# Mutating an antibody Fv against dihydroorotate dehydrogenase

The target was dihydroorotate dehydrogenase from Alphaproteobacteria: MTPTAHFIYKICPEQDWHVATDKGIYTGTQLDIEDGFIHLSPPEAVVATAAKHFAGQDGLVLVRFLVADLSAALKWEASRDDILFPHFYAPLDPRLADRVWPLALNGRKHIFPEDMTIETPHQEQ

The starting Fv, numbered sequentially along each chain, was: VH: EVQLVESGGNLVQPGGSLRLSCEVSGFTLSDSFMSWVRQAPGQGLEWLSIISPADYAGYAESVKDRFTISRPDSKNTLYLQMNSLRAEDTGTYFCARRGVGRPGNRFVWGQGTTVTVSS VL: DIQMTQSPSSLSASVGDRVTITCQASQDIRNTLNWYQQKPGKAPKLLIYGASKLQTGVSSKFSGSGSGTHFTLTISSLQPEDIATYYCQQSGIMLWSFGGGTKVEIK

Computed backbone of the complex, before any changes:
Amino acid sequence: MTPTAHFIYKICPEQDWHVATDKGIYTGTQLDIEDGFIHLSPPEAVVATAAKHFAGQDGLVLVRFLVADLSAALKWEASRDDILFPHFYAPLDPRLADRVWPLALNGRKHIFPEDMTIETPHQEQ
Amino acid sequence: EVQLVESGGNLVQPGGSLRLSCEVSGFTLSDSFMSWVRQAPGQGLEWLSIISPADYAGYAESVKDRFTISRPDSKNTLYLQMNSLRAEDTGTYFCARRGVGRPGNRFVWGQGTTVTVSS
Amino acid sequence: DIQMTQSPSSLSASVGDRVTITCQASQDIRNTLNWYQQKPGKAPKLLIYGASKLQTGVSSKFSGSGSGTHFTLTISSLQPEDIATYYCQQSGIMLWSFGGGTKVEIK
């Protein structure tokens, strides 16, 4: 059963995201490269992802994507606890980012934006 | 234990078509990146095509309009459909696997199948 | 596309010599570089992955180094069984590229 998430998220160093934007391609973190796919998180898991893999790290961004924009190369695969996680099996075009937020650190925990699941207002022509 | 066995290489005339097969064992085909790579006689290795675990396919520009990679469900077989064959397509064709996840990269190659495109 | 420029295209060295082969990528590929050995009529054999990690079962006389755009393969002491063509390979998620190869011979 495929999750019905509308948005999925990447946490990565801000500098890596800036390099990706400059080059027009995001190839993932070192872990992503070693695993062979870009790890993304659904909204219900992204806080736990930060706690597990990024605790205490400063200089991060939270990047939001629409599932519909990535679907051609996504595979939803089981992780622990029978939760399906979106894995992106291609290089990622950073222009597909719907929103980008700084992911502020408070102690060892990150402060997530209150509007991270709120749709971006569209602009009139 | 991981094995890849290519077959279907043959002599074929220019303009012809040929389908190569790569039968796999010792891993789940749909969980790996699978590639086709060729080598012309006396020449280097040339990447041709890849299919991802999400069934997204990529192609080298030299073959993009003529070759199709596929792996139908329920078969442990990767295919390369080659159409409009040319003399420069002559060579040995390898299938290759890249595993995903830990530990690390696992790159495994078959022994190759020979395609000759000649009048 | 990422181009891999491998040099030299061929070399000839004496038994026991230290041999170094280089590979340069047209873009930063971090450490996504493999080295292969190929003997005539055989499939490529993986020696080094991740730029510097030795594949299981491969002799420690082979070593790899580098990151970003410049990479090397070193054979610490060349022996007759090392006569082969060596290839570097960039292994991105959906795009592979090979260097042109280096043919290694014994004088």

All structures and effects described here were predicted by computation, and none was measured.

## Heavy-chain Ser52 to Met

Mutating heavy-chain Ser52 to Met made the modelled interaction much weaker than that of the starting Fv, the initial baseline. This CDR-H2 serine had rested against target Tyr89, whereas the variant could not be placed reliably on the target. Methionine may have been too long for the space.

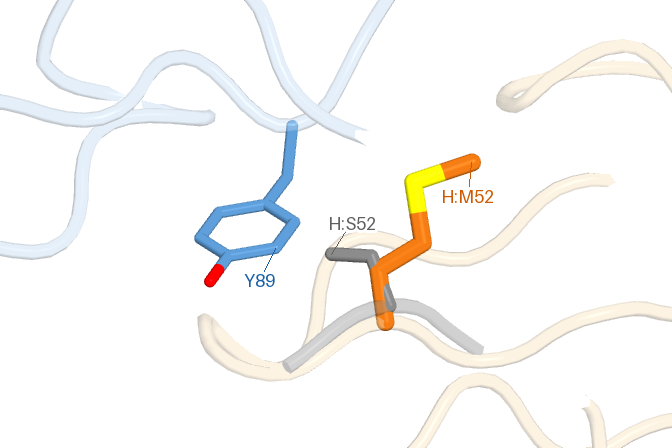
Heavy-chain Ser52 to Met near target Tyr89, overlaid on the baseline pose, with the old side chain gray, the new one orange and the target blue. Throughout, dashed lines are the polar contacts of just the one model drawn; only those that persist from model to model count as bonds in the text.

## Heavy-chain Asp31 to Phe

Heavy-chain Asp31 to Phe was predicted to impair binding severely. The aspartate, in CDR-H1, had formed a salt bridge with target Lys75. Phenylalanine offered hydrophobic bulk in place of charge, but with no dependable model of the complex, it was unclear which change mattered.

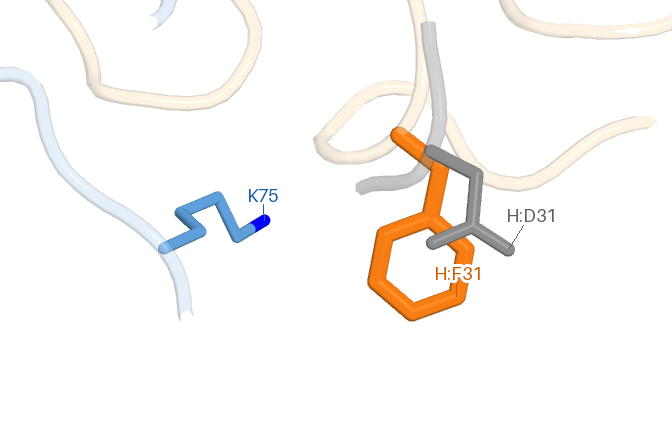
Heavy-chain Asp31 to Phe, beside target Lys75.

## Heavy-chain Val100 to Tyr, light-chain Arg30 to Asn and Ile93 to Trp

Combining heavy-chain Val100 to Tyr with light-chain Arg30 to Asn and Ile93 to Trp greatly weakened the modelled interaction. Val100 had packed against target Phe37 and Tyr89, Arg30 had hydrogen-bonded to the target's Gly28 backbone, and Ile93 had nestled against target Gly36, Phe37, Ile38 and Ala90. No convincing binding mode remained. The aromatic rings may have crowded this patch, although no single mutation could be blamed.

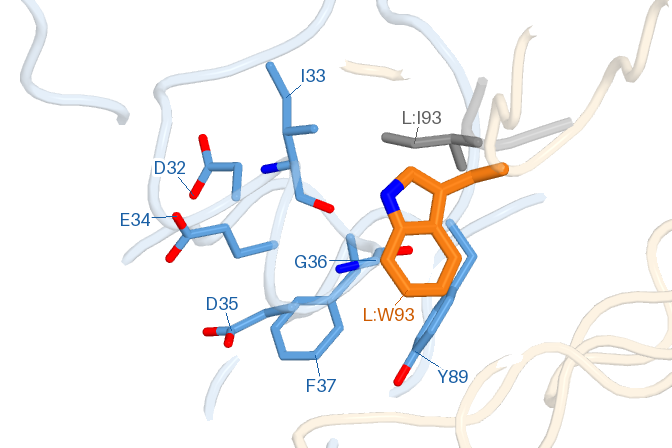
Light-chain Ile93 to Trp, overlaid on the baseline pose, with target Asp32 through Phe37 and Tyr89.

## Heavy-chain Ser30 to Asp

Heavy-chain Ser30 to Asp left predicted binding essentially unchanged and was not kept. The CDR-H1 serine had only grazed target Lys75. Aspartate made a backbone hydrogen bond with that lysine, but neighbouring heavy-chain Asp31 lost its salt bridge to it, so gain and loss perhaps cancelled.

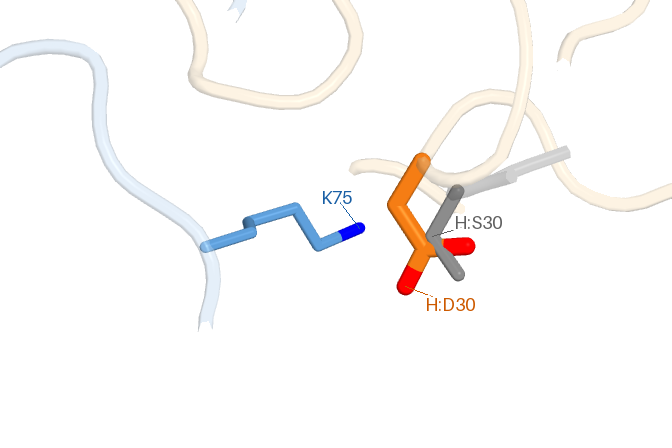
Heavy-chain Ser30 to Asp, beside target Lys75.

## Heavy-chain Pro53 to Gly

With heavy-chain Pro53 to Gly, the modelled interaction became far weaker. The proline had lain against target Tyr89, and without it the Fv's placement was uncertain. Glycine removed the ring's packing surface and probably loosened CDR-H2 as well.

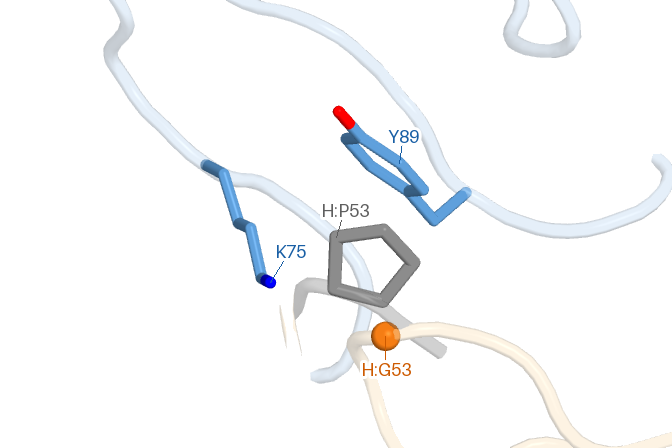
Heavy-chain Pro53 to Gly, with target Lys75 and Tyr89.

## Heavy-chain Ala54 to Trp

Heavy-chain Ala54 to Trp sharply impaired predicted binding. Alanine's methyl group had fitted against target Ala73 and Tyr89. The variant yielded no trustworthy complex, suggesting that this part of CDR-H2 could not accommodate a large indole ring.

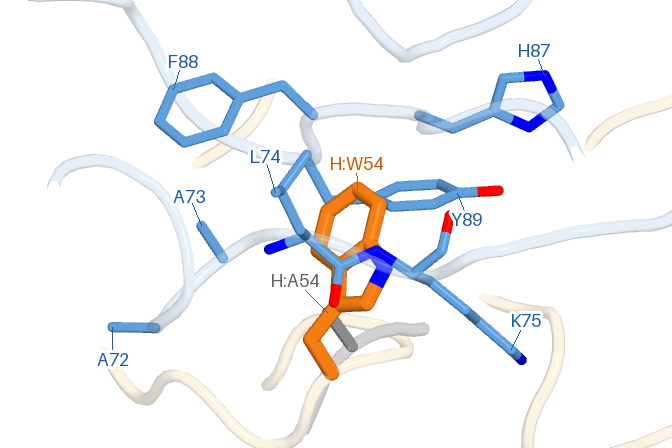
Heavy-chain Ala54 to Trp, overlaid on the baseline pose, with target Ala72 through Lys75 and His87 through Tyr89.

## Light-chain Arg30 to Gln

Changing light-chain Arg30 to Gln weakened the modelled interaction. Arginine had reached from CDR-L1 to hydrogen-bond with the target's Gly28 backbone, while the shorter glutamine merely brushed target Gln30 and Ile33. Light-chain Asn31 also lost its hydrogen bond to target Gln30, so the arginine may have helped anchor the loop.

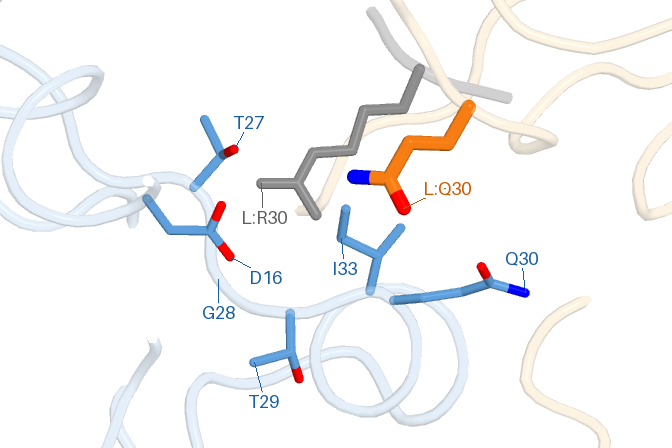
Light-chain Arg30 to Gln, with target Asp16, Thr27 through Gln30 and Ile33.

## Heavy-chain Ser30 to Asn, Arg98 to Leu and Gly101 to Glu

Together, heavy-chain Ser30 to Asn, Arg98 to Leu and Gly101 to Glu were predicted to impair binding greatly. Ser30 had scarcely met target Lys75, but in CDR-H3, Arg98 and Gly101 had hydrogen-bonded to the backbones of target Ile33 and Asp35, respectively. The variant's binding mode was unresolved. Leucine's side chain could not donate a hydrogen bond, and glutamate was possibly repelled by this acidic stretch of the target.

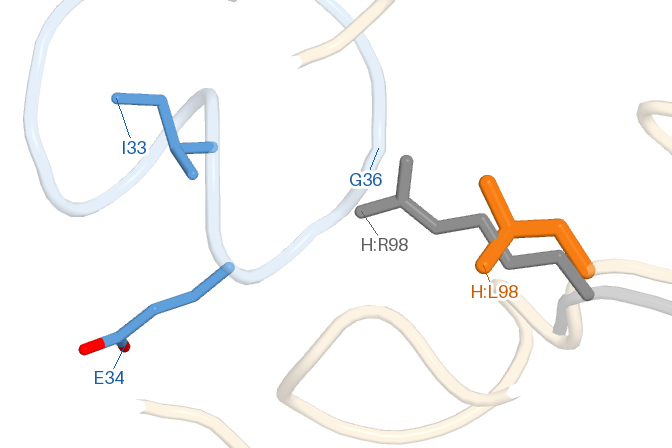
Heavy-chain Arg98 to Leu, with target Ile33, Glu34 and Gly36.

## Heavy-chain Pro53 to Thr and Tyr56 to Val, light-chain Arg30 to Thr

Heavy-chain Pro53 to Thr and Tyr56 to Val, with light-chain Arg30 to Thr, gave a much weaker modelled interaction. The original residues had engaged target Tyr89, Ala73 and Gly28, respectively. No reliable arrangement emerged for their replacements, so the individual costs could not be separated.

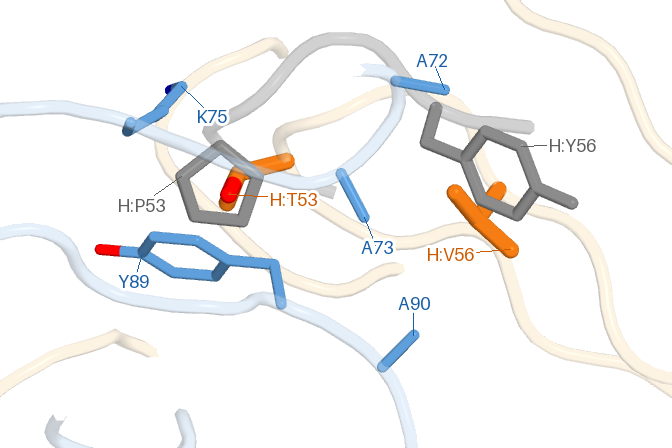
Heavy-chain Tyr56 to Val and Pro53 to Thr, with target Ala72, Ala73, Lys75, Tyr89 and Ala90.

## Heavy-chain Ser52 to Asp

Heavy-chain Ser52 to Asp caused a large drop in predicted binding. As with methionine, replacing the serine beside target Tyr89 left no credible complex. Aspartate is fairly small, so the cost of partly burying a charge may have added to any crowding.

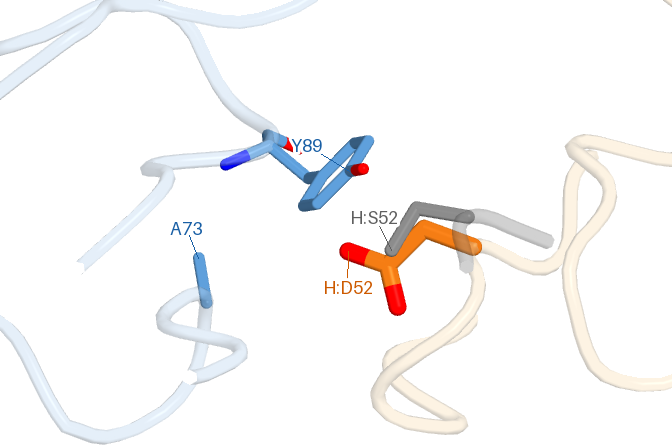
Heavy-chain Ser52 to Asp, overlaid on the baseline pose, with target Ala73 and Tyr89.

## Heavy-chain Gly101 to Arg

Heavy-chain Gly101 to Arg made the modelled interaction much stronger, and this variant became the baseline. Arginine preserved glycine's backbone-to-backbone hydrogen bond with target Asp35 and added packing against target Phe37, a contact that heavy-chain Val100 gave up. Light-chain Ile93 and Leu95 also gained packing against target Ile33 and Pro91, respectively.

Arginine probably suited this site because its long side chain could cover an aromatic surface while bringing positive charge toward target Glu34 and Asp35.

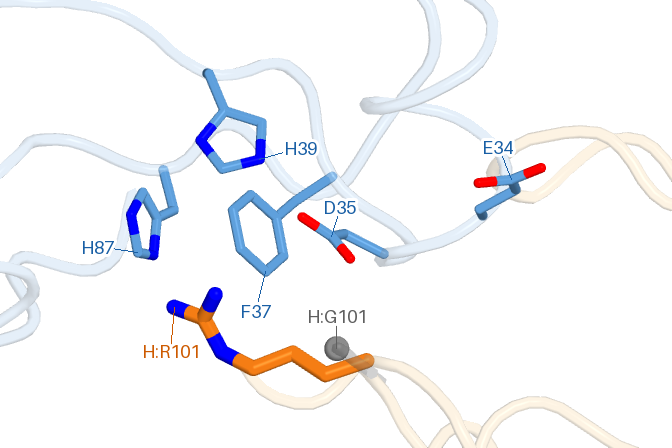
Heavy-chain Gly101 to Arg, with target Glu34, Asp35, Phe37, His39 and His87.

## Heavy-chain Ser52 to Lys

Added to the new baseline, heavy-chain Ser52 to Lys was predicted to impair binding. Serine had only skimmed target Tyr89 in this background, whereas lysine packed against it and hydrogen-bonded to the target's Gly36 backbone. Heavy-chain Ser30 also gained a backbone hydrogen bond with target Lys75.

However, heavy-chain Tyr56 traded target Ala72 and Ala73 for Pro91, heavy-chain Arg98 lost its bond to target Ile33, and heavy-chain Asp31 came near the like-charged target Glu77. Accommodating lysine apparently cost more than its new contacts repaid.

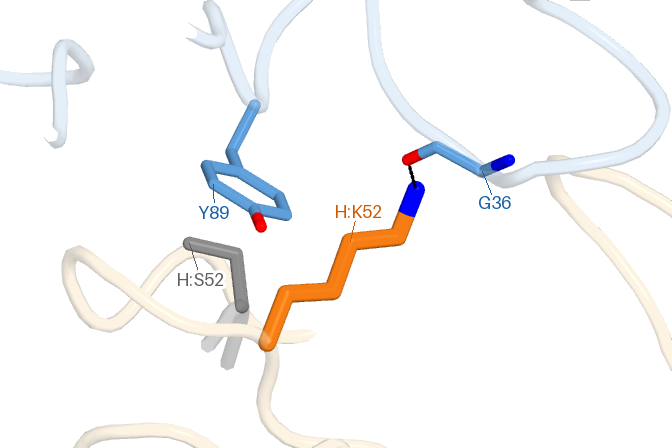
Heavy-chain Ser52 to Lys, with target Gly36 and Tyr89.

## Heavy-chain Tyr56 to Phe, Arg98 to Tyr and Arg102 to Ile

With heavy-chain Tyr56 to Phe, Arg98 to Tyr and Arg102 to Ile, the modelled interaction weakened drastically. Phe56 still met target Ala73 and Ala90, but not Ala72. Tyr98 only grazed target Ile33 and Glu34, whose backbones had accepted hydrogen bonds from arginine, and Ile102 lost a marginal contact with target Glu34 and Asp35. Heavy-chain Arg101 also lost its backbone bond to target Asp35. Stripping donors and positive charge from CDR-H3 was a plausible cause, though it was not tested alone.

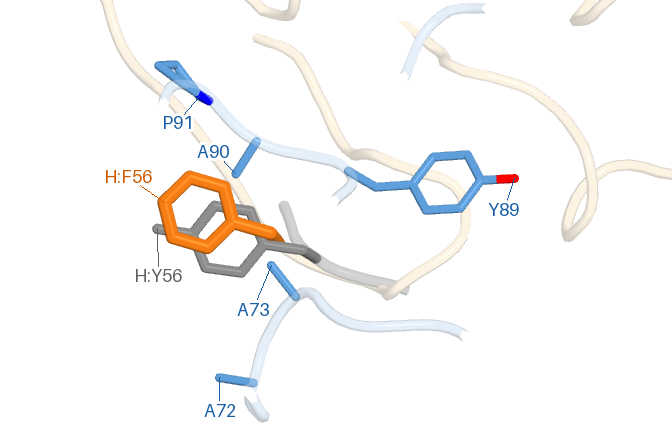
Heavy-chain Tyr56 to Phe, with target Ala72, Ala73 and Tyr89 through Pro91.

## Heavy-chain Ala54 to Phe

Heavy-chain Ala54 to Phe was predicted to impair binding heavily. The ring kept alanine's contact with target Tyr89 but leaned on target Lys75 instead of Ala73. Heavy-chain Asp31 lost its salt bridge to that lysine, and light-chain Asn31 lost its hydrogen bond to target Gln30, suggesting that the added bulk disturbed both chains' fit.

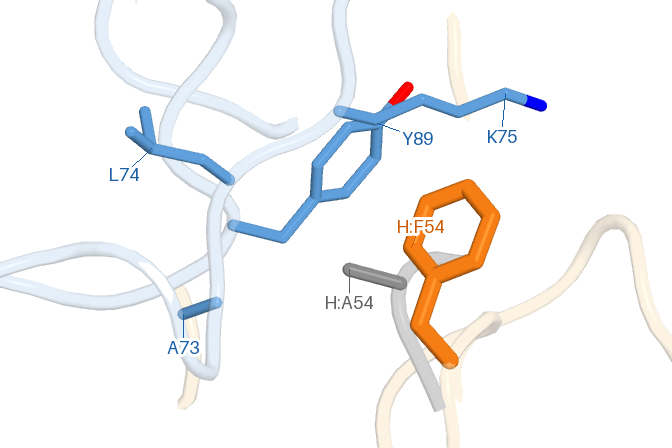
Heavy-chain Ala54 to Phe, with target Ala73, Leu74, Lys75 and Tyr89.

## Heavy-chain Phe33 to Leu and Tyr56 to Ala, light-chain Arg30 to His

Heavy-chain Phe33 to Leu and Tyr56 to Ala, plus light-chain Arg30 to His, made the modelled interaction weaker. Leu33 kept target Gly36 but lost Tyr89, while Ala56 kept target Ala73 but lost Ala72 and Ala90. In this baseline, light-chain Arg30 had formed a salt bridge with target Asp16, bonded to Gly28 and packed against Thr29 and Gln30; histidine retained only the Gln30 contact. Light-chain Met94 also left target Pro91. The smaller side chains seemingly thinned the interface in several places.

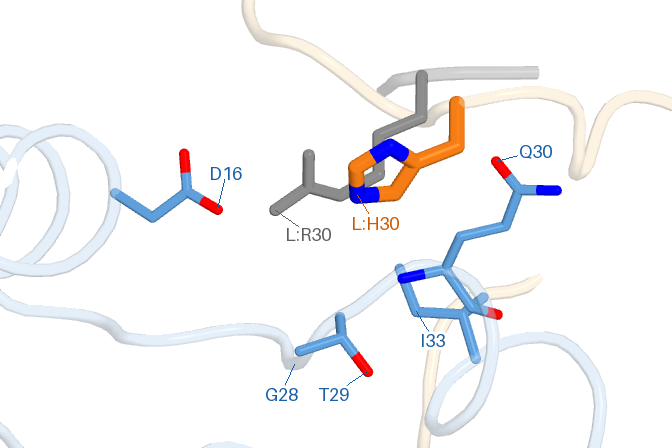
Light-chain Arg30 to His, with target Asp16, Gly28 through Gln30 and Ile33.

## Heavy-chain Ala54 to Tyr

Mutating heavy-chain Ala54 to Tyr impaired predicted binding. Like phenylalanine, tyrosine exchanged target Ala73 for Lys75 while keeping Tyr89, and the heavy-chain Asp31 salt bridge disappeared. Light-chain Asn31 again lost its hydrogen bond to target Gln30 but now packed against it, which may partly explain the smaller penalty.

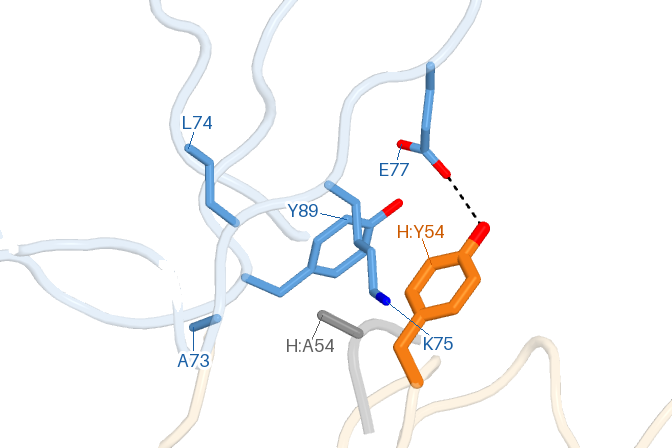
Heavy-chain Ala54 to Tyr, with target Ala73 through Lys75, Glu77 and Tyr89.

## Heavy-chain Phe33 to Tyr and Ser52 to Gly, light-chain Ser91 to Thr

Heavy-chain Phe33 to Tyr and Ser52 to Gly, with light-chain Ser91 to Thr, were predicted to improve binding, and all were kept. Tyr33 retained the packing against target Gly36 and Tyr89 and added a hydrogen bond to the Gly36 backbone. Gly52 gave up serine's faint contact with target Tyr89, while Thr91, like serine, hardly reached target Ile33.

Elsewhere in the heavy chain, Ala54 and Arg101 gained packing against target Lys75 and Asp35, respectively, while Asp31 lost its salt bridge and Tyr56 left target Ala72. Glycine may have made room for the tyrosine hydroxyl, but the gain could only be assigned to the combination.

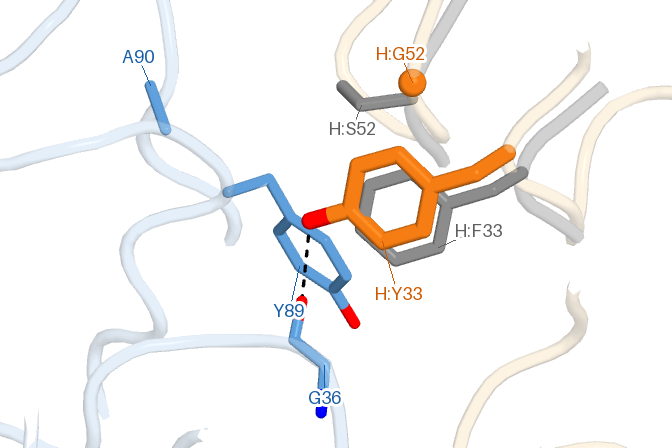
Heavy-chain Phe33 to Tyr and Ser52 to Gly, with target Gly36, Tyr89 and Ala90.

## The mutations carried forward

The best design carried heavy-chain Phe33 to Tyr, Ser52 to Gly and Gly101 to Arg, plus light-chain Ser91 to Thr. Its modelled interaction was much stronger than the starting Fv's, with moderate confidence in the predicted interface.

Its sequence was: VH: EVQLVESGGNLVQPGGSLRLSCEVSGFTLSDSYMSWVRQAPGQGLEWLSIIGPADYAGYAESVKDRFTISRPDSKNTLYLQMNSLRAEDTGTYFCARRGVRRPGNRFVWGQGTTVTVSS VL: DIQMTQSPSSLSASVGDRVTITCQASQDIRNTLNWYQQKPGKAPKLLIYGASKLQTGVSSKFSGSGSGTHFTLTISSLQPEDIATYYCQQTGIMLWSFGGGTKVEIK

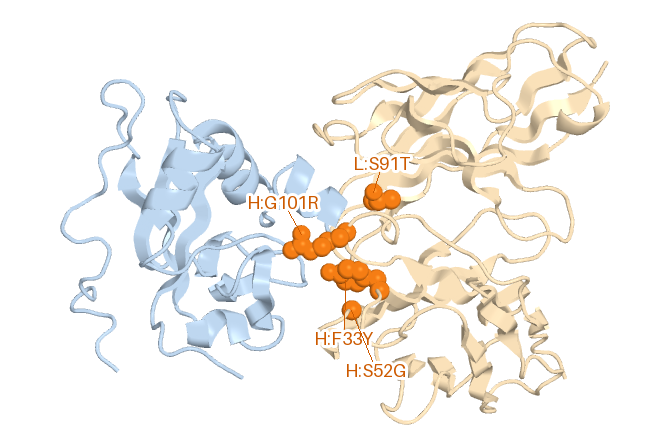
The whole final complex, with the target pale blue, the Fv pale orange and the mutated side chains as orange spheres.

## What the predictions favored

Along the target's Ile33 to Phe37 stretch, the predictions favored long, positive hydrogen-bond donors. Heavy-chain Arg98 bonded to the target backbone, and heavy-chain Arg101, the only individually demonstrated gain, finished with packing against target Phe37 and a salt bridge to Asp35. Arginine was also preferred at light-chain position 30, where it reached target Asp16 and Gly28.

Around target Gly36 and Tyr89 through Pro91, the favored surface was aromatic or hydrophobic: heavy-chain Tyr33, Pro53 and Tyr56, with light-chain Ile93, Met94 and Leu95. Heavy-chain positions 52 and 54 did best when small, and the salt bridge to target Lys75 appeared dispensable.

In the heavy chain, the predictions argued against long or charged residues at 52, aromatic rings at 54, glycine at 53 and phenylalanine at 31. Every variant that replaced heavy-chain Arg98 or light-chain Arg30 also had weaker predicted binding, although only the latter was mutated alone.